The starting design was a 71-residue minibinder with three helices, set against the transcription termination/antitermination protein NusG from the PVC group of bacteria.

Target sequence: MPKQWFILHALSGHELKVQKNIASRVQQEEMEDLIGEVLIPSEKVSEVKQGRKTTVNRKFFPGYLLINISLYNDDKSVNAEAWTFIQNTPGVIGFLGGDRPPAMSDEEVNAIVNQIEEKKEVVAPKVMFEPGETVKVTDGPFTSSSGIIDEVDPERGVLKVLVSVFGREAPVELEYWQVERSAE

Starting design: SDEVARILIEEFRRVRERYRESARRNGRPPDPNLERAIDEAIEGLREHPSEFVYSFAMMLIRVVERVIENQ

Here is the predicted structure of the unmutated complex.
Amino acid sequence: MPKQWFILHALSGHELKVQKNIASRVQQEEMEDLIGEVLIPSEKVSEVKQGRKTTVNRKFFPGYLLINISLYNDDKSVNAEAWTFIQNTPGVIGFLGGDRPPAMSDEEVNAIVNQIEEKKEVVAPKVMFEPGETVKVTDGPFTSSSGIIDEVDPERGVLKVLVSVFGREAPVELEYWQVERSAE
Amino acid sequence: SDEVARILIEEFRRVRERYRESARRNGRPPDPNLERAIDEAIEGLREHPSEFVYSFAMMLIRVVERVIENQ
Repeated sequence: MPKQWFILHALSGHELKVQKNIASRVQQEEMEDLIGEVLIPSEKVSEVKQGRKTTVNRKFFPGYLLINISLYNDDKSVNAEAWTFIQNTPGVIGFLGGDRPPAMSDEEVNAIVNQIEEKKEVVAPKVMFEPGETVKVTDGPFTSSSGIIDEVDPERGVLKVLVSVFGREAPVELEYWQVERSAE
Repeated sequence: SDEVARILIEEFRRVRERYRESARRNGRPPDPNLERAIDEAIEGLREHPSEFVYSFAMMLIRVVERVIENQ
């Protein structure tokens, strides 16, 4: 089975130790065929001071890691070698989902990983938005959602967009570059 | 953004109840790690809402839904 992404729960504050322990043991035990990357979900925030960039890491959910691992065999049984390797890691509590952890989709992984990357400056298009227009969100947690513009603030270059979140509408402040007009 | 956090917290409560009902019907005790993750996500939504917290919360809700479907 190919490697898939899973959520791993670890003791809070032990995320880096768990990440390093797994990486070291994967190489020592030649487990690269079963176990890939371990990521700590964190946001890198860039600051610019007098033309210098400084990057700091901010964690938002202590005790959680993402792991790329071939956890299931072709017959959908749990791969005991992979499972035992992870369960024996000091500081690991377990996989989220019990004895049948679900894999994350590629979209879910990319959404979290893309939040780690520094945002690039984007030149906003010269398109003027009006309240009532339908837009598609192209950046942030609501990427791919459609929404209806509720308010426009052209002086600040921001929109209040009503986006659908689990079947309910929520107002979200978005910048012009984070949306695109629906092609109609 | 308070509305997004409110919606996500309400969705967590709904999906946790569905998870507990499904676990009971299938004779499986709820996974305490999953229950703790839900609690921590709700706390993060209340105390430190951000785009990253929203992304993680929405992903975790979907993971819980997959756990329910697999039971």

Helix 1 lay along target Val165, Phe166 and Arg168, and helix 2 rested on target Phe61 and Tyr64. Helix 3 made the broadest contact, reaching target Phe60, Phe61, Met104, Ile112 and Pro141. Every structure and binding effect described here came from computation, not experiment. Each candidate was built on the best design so far, called the template, and compared with it.

## Candidate 1: E51P and R66K

E51P with R66K was expected to leave binding as it was. Pro51 still touched target Pro141 but gave up glutamate's salt bridge to target Lys119. Lys66 preserved the positive charge facing target Glu108 and added a hydrogen bond to the backbone of target Ala103. Neither replacement was kept.

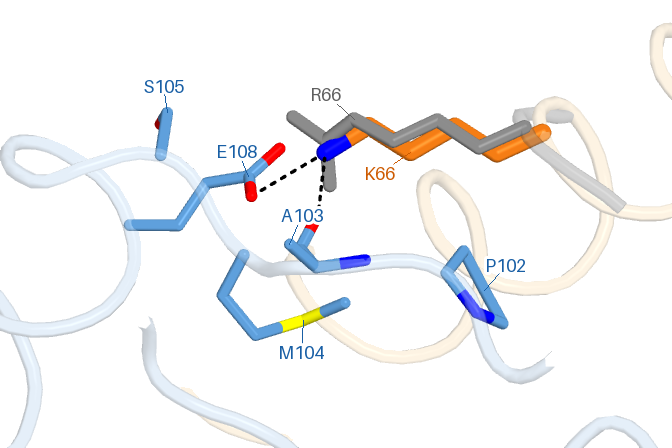
R66K near target Pro102, Ala103 and Glu108, with the old side chain gray, the new one orange and target residues blue. Each close-up shows one of several predicted models, with close polar atoms joined by dashes; a bond that most other predictions lack is treated as absent in the text.

## Candidate 2: L34K

Once L34K was made, the binder was predicted to grip more loosely than the template. Leu34 had only grazed target Leu96, and the candidate could not be placed reliably, so contacts offered little explanation. Lysine may have disturbed the binder's own packing. Leucine stayed.

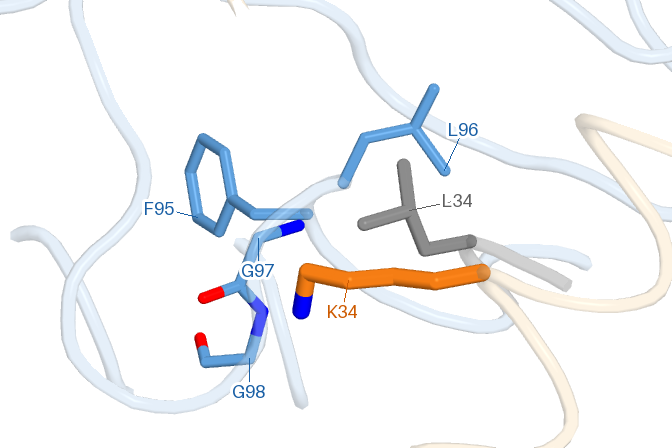
L34K laid onto the template's pose, beside target Phe95, Leu96 and Gly97.

## Candidate 3: H48D

Against the template, the H48D variant tied on predicted affinity. His48, in a loop, had no stable partner, whereas Asp48 formed a salt bridge with target Lys59. Exposed charge pairs often gain little because water solvates them well when apart. The template stood.

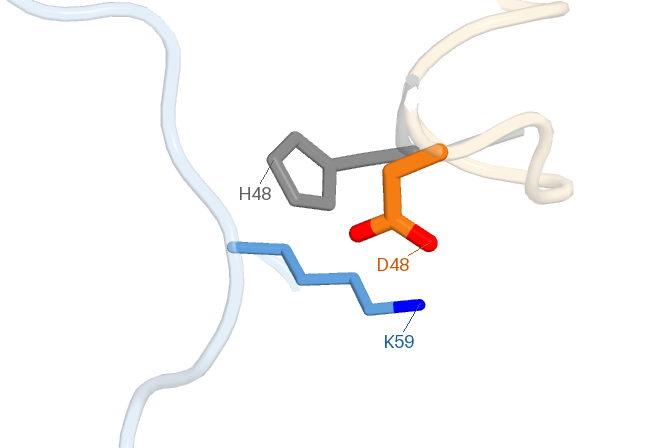
H48D beside target Lys59.

## Candidate 4: I7F and E10V

I7F with E10V was expected to make little difference to binding. The larger Phe7 extended its helix 1 contacts to target Phe166 and Glu169, while Val10 lost the salt bridge to target Arg168. The effects may have cancelled, and neither replacement was adopted.

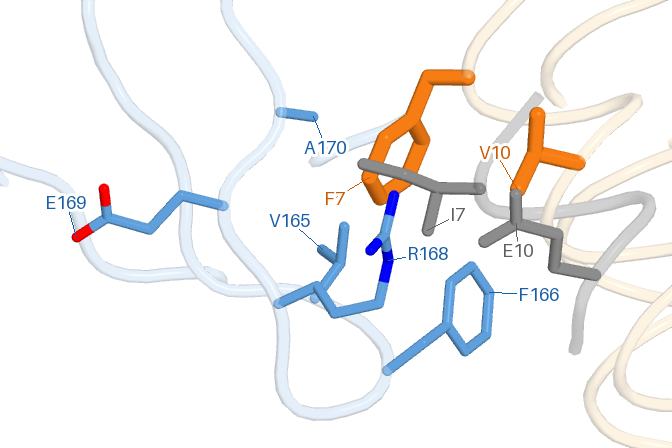
I7F and E10V against target Val165, Phe166, Arg168 and Ala170.

## Candidate 5: F56P and I61V

With F56P and I61V made, the modelled grip was looser than the template's. Phe56 had packed against target Phe61 and Tyr64, and Ile61 against target Phe166; the candidate had no dependable pose. Proline, which removes the ring and disrupts a helix, was the likelier cause. Both were discarded.

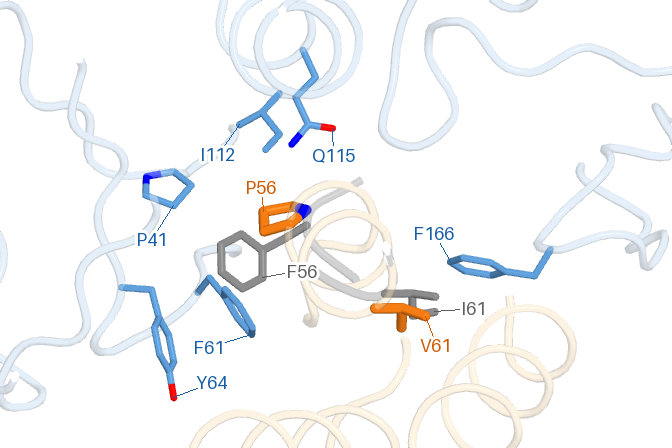
F56P and I61V with target Phe61, Tyr64 and Phe166.

## Candidate 6: M59L

Against the template, the M59L variant won on predicted affinity. In helix 3, Met59 had touched target Ile7, Met104, Glu108 and Ile112. Leu59 kept Met104 and Ile112 and reached target Val109, while binder Val63 picked up target Ile7 and Met104. The branched, less flexible leucine probably fitted this nonpolar patch better. This candidate became the template.

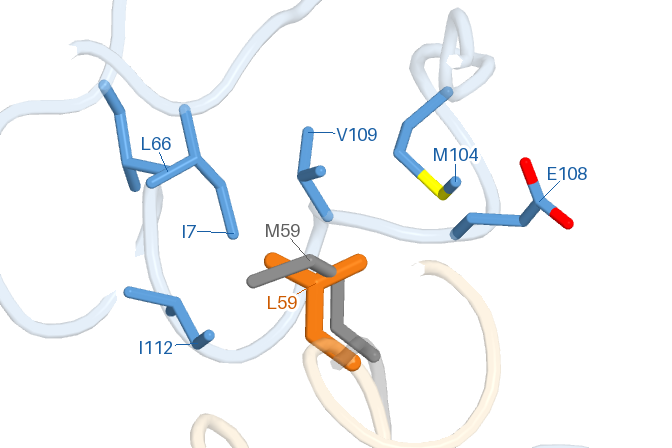
M59L among target Ile7, Met104, Val109 and Ile112.

## Candidate 7: L59F and R66V

L59F with R66V was expected to leave binding about the same. Phe59 traded target Val109 and Ile112 for target Ile7 and Glu108. Val66 still touched target Pro102 but lost arginine's bonds to target Ala103 and Glu108, so those bonds were dispensable in this combination. The template was retained.

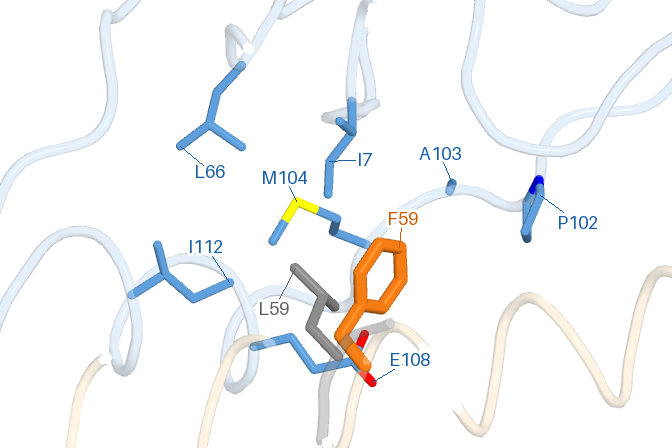
L59F among target Ile7, Met104, Glu108 and Ile112.

## Candidate 8: E10K and S50H

Once E10K and S50H were made, the binder was predicted to hold about as tightly as the template. Lys10 replaced a salt bridge with a like charge near target Arg168. In the loop, His50 hydrogen-bonded to target Glu43 and packed against target Phe60, possibly compensating. Neither was carried forward.

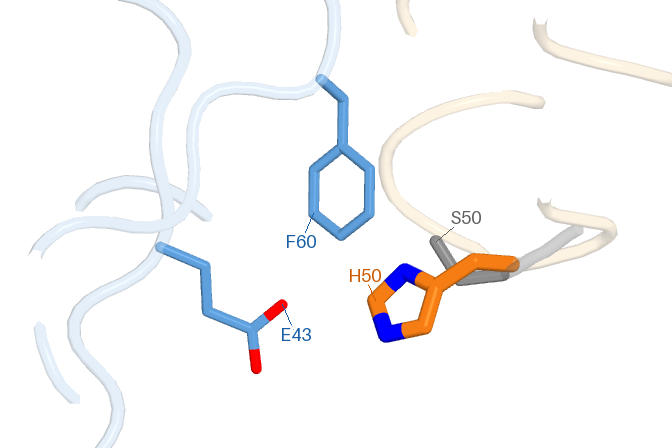
S50H beside target Glu43 and Phe60.

## Candidate 9: E3V and H48D

The variant with E3V and H48D drew level with the template on computed affinity. Val3 touched target Ala170 and Pro171 just as glutamate had, suggesting that charge mattered little there. Asp48 paired this time with target Arg58. The template did not change.

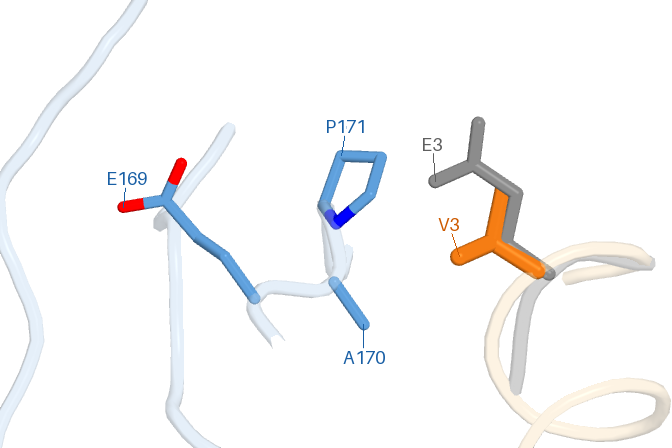
E3V beside target Ala170 and Pro171.

## Candidate 10: E40V and V63A

E40V with V63A was expected to improve binding. In helix 2, Glu40 had rested on target Tyr64, whereas Val40 packed against target Phe61, placing a nonpolar group by an aromatic ring. Ala63 kept target Met104 but released target Ile7 and Pro102. Binder Asn33 also gained hydrogen bonds to target His9 and Tyr64. The smaller side chains may have let the helices settle differently, though neither was tested alone. Both entered the template.

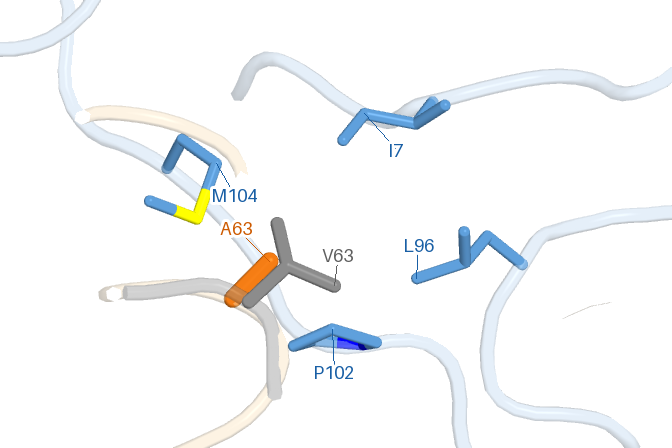
V63A near target Ile7, Pro102 and Met104.

## Candidate 11: Y54Q and L59I

With Y54Q and L59I made, the predicted grip was about as tight as the template's. Gln54 kept target Pro141 but lost target Phe142. Ile59 preserved leucine's nonpolar contacts with target Met104, Val109 and Ile112, as suited a residue of similar size and character. Neither was kept.

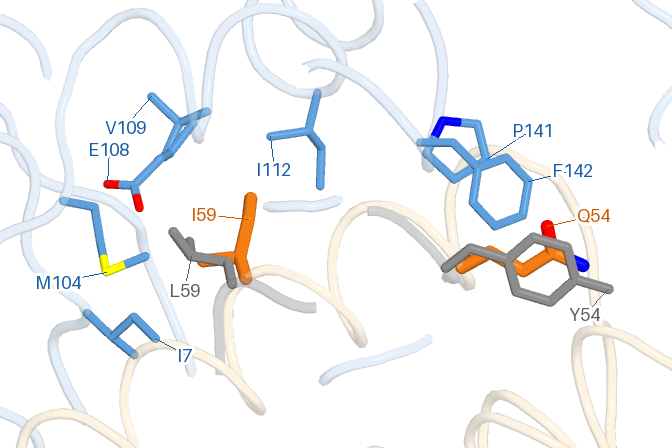
L59I and Y54Q with target Met104, Val109, Ile112, Pro141 and Phe142.

## Candidate 12: E65V and R66Y

Against the template, the variant with E65V and R66Y lost on predicted affinity. Position 65 had little target contact either way. Tyr66 packed against target Pro102 but abandoned the Ala103 hydrogen bond and Glu108 salt bridge. Since valine had been tolerated there in an earlier combination, ring bulk or E65V may also have contributed. Both were dropped.

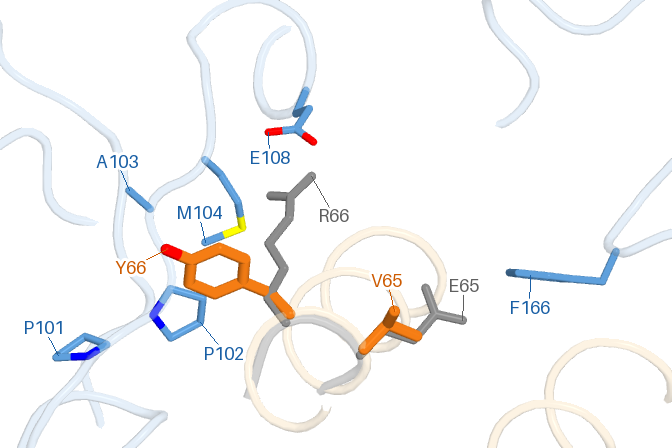
R66Y and E65V with target Pro102, Ala103, Glu108 and Phe166.

## Candidate 13: A41V and R66F

A41V with R66F was expected to weaken binding greatly. Phe66, like tyrosine, exchanged arginine's polar bonds for contact with target Pro102. Val41 still touched target Phe61, but its extra bulk may have crowded helix 2. The loss could not be apportioned, and the template stood.

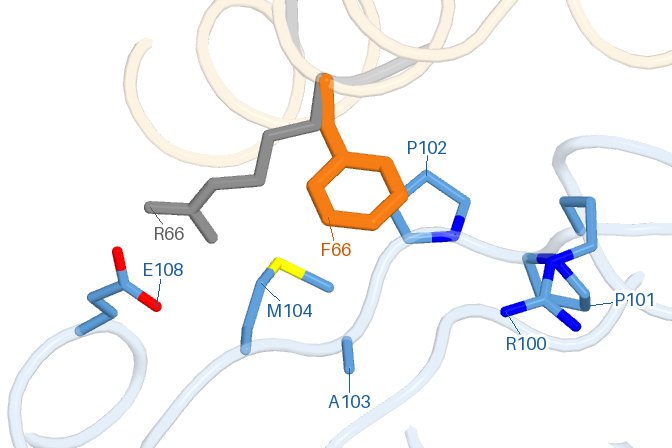
R66F near target Pro102, Ala103, Met104 and Glu108.

## Candidate 14: R14Y and F56Y

Once R14Y and F56Y were made, the binder was predicted to grip more loosely than the template. Tyr14 removed a like charge near target Arg168 but found no partner. Tyr56 kept phenylalanine's contacts with target Pro41, Phe61, Leu66 and Ile112. The contacts did not explain the loss, although burying a hydroxyl in that nonpolar pocket could have been costly. Neither was adopted.

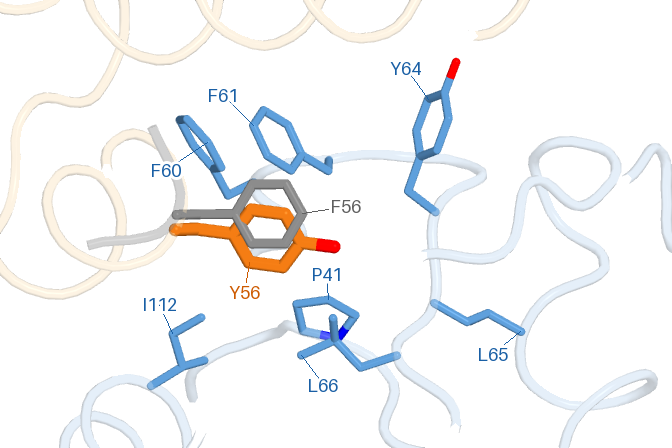
F56Y among target Pro41, Phe61, Leu66 and Ile112.

## Candidate 15: F56R and L59I

The variant with F56R and L59I fell far below the template on computed affinity. No reliable pose emerged. Because Ile59 had been tolerated in candidate 11, the probable cause was Arg56, which put a charge where phenylalanine had filled a hydrophobic pocket. Both were rejected.

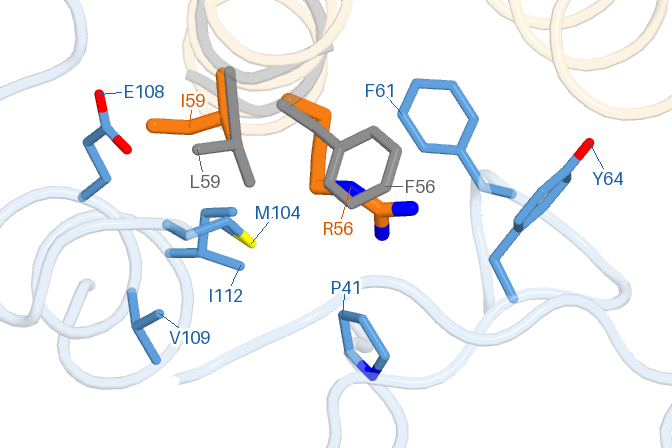
F56R and L59I with target Pro41, Phe61, Met104 and Ile112.

## Candidate 16: N33L and F56W

N33L with F56W was expected to strengthen binding. Trp56 retained all of phenylalanine's partners and also reached target Ile7 and Tyr64, suggesting that the pocket had room for a larger, mostly nonpolar ring. Leu33 gave up asparagine's side-chain hydrogen bonds but still packed against target His9 and kept its backbone bond to target Tyr64. Their separate contributions were unknown. This candidate became the template.

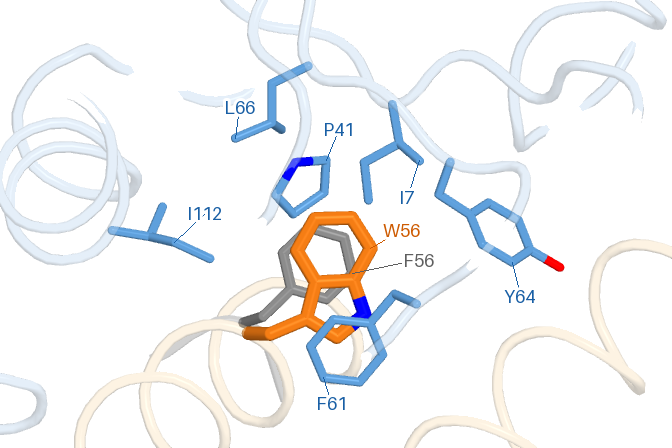
F56W among target Ile7, Pro41, Phe61, Tyr64, Leu66 and Ile112.

## Candidate 17: H48D

With H48D made on this template, the modelled grip was about as tight as before. His48 now packed against target Phe60, and Asp48 exchanged that contact for a salt bridge to target Arg58, apparently an even trade. Histidine stayed.

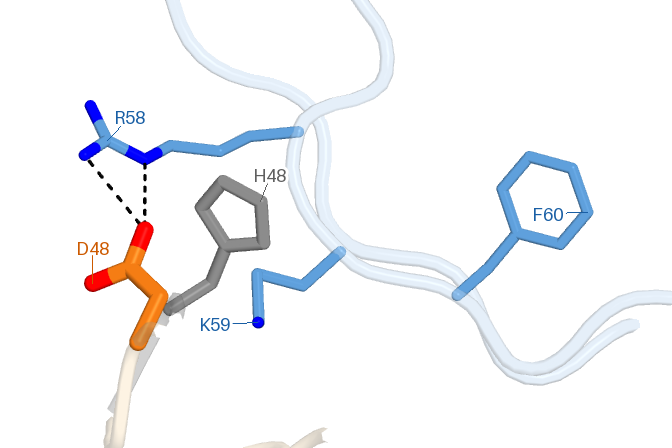
H48D near target Arg58, Lys59 and Phe60.

## Candidate 18: H48D and R62A

Against the template, the variant with H48D and R62A tied on predicted affinity. Asp48 left target Phe60 for a salt bridge and backbone hydrogen bond with target Lys59. Arg62 had only brushed target Met104 and Glu108, as did alanine, so little was at stake there. Neither was kept.

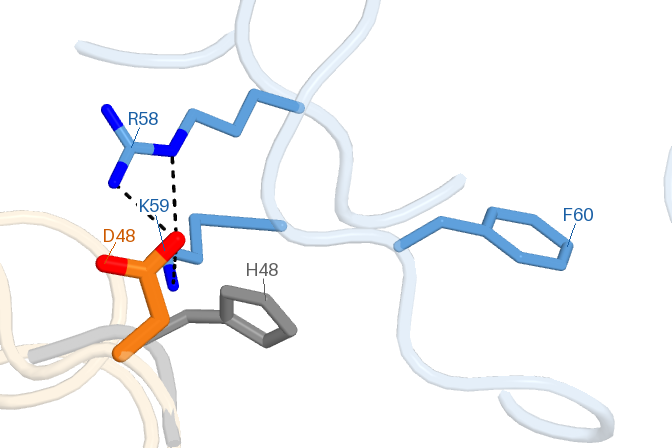
H48D beside target Arg58, Lys59 and Phe60.

## The resulting design

Candidate 16 was the best overall, carrying N33L, E40V, F56W, M59L and V63A. Its interface was modelled with confidence, and it was predicted to bind far better than the starting design.

Final sequence: SDEVARILIEEFRRVRERYRESARRNGRPPDPLLERAIDVAIEGLREHPSEFVYSWAMLLIRAVERVIENQ

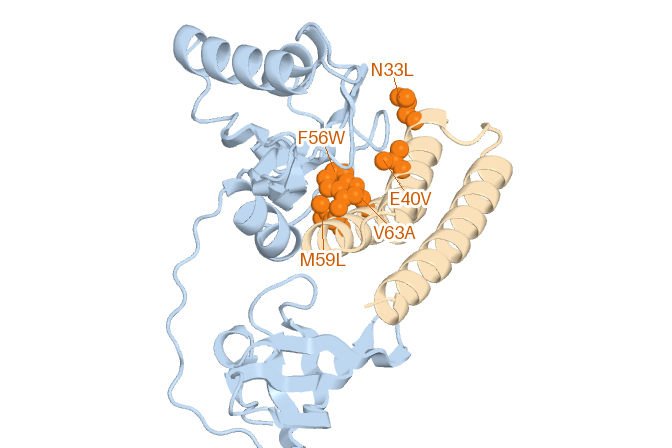
The final complex, with the target pale blue, the binder pale orange and side chains that differ from the start as orange spheres.

## What the target wants

The predictions favored nonpolar packing along helix 3. Binder position 56 suited a large aromatic ring among target Pro41, Phe61, Tyr64 and Leu66, and position 59 suited leucine or a similar hydrophobic residue by target Met104 and Val109, the one gain traced to a single replacement. Binder Phe52, never varied, packed broadly around target Phe60 and Ile112. Valine at 40 and alanine at 63 were favored as a pair, as were leucine at 33 and tryptophan at 56. Helix 1 supplied further packing against target Val165 and Phe166, while binder Arg66 faced target Glu108 with a complementary charge.

The predictions disfavored lysine at binder position 34 and, in the combinations tried, proline, arginine or tyrosine at 56, aromatic rings at 66 and valine at 41. An extra salt bridge from position 48 brought no predicted gain.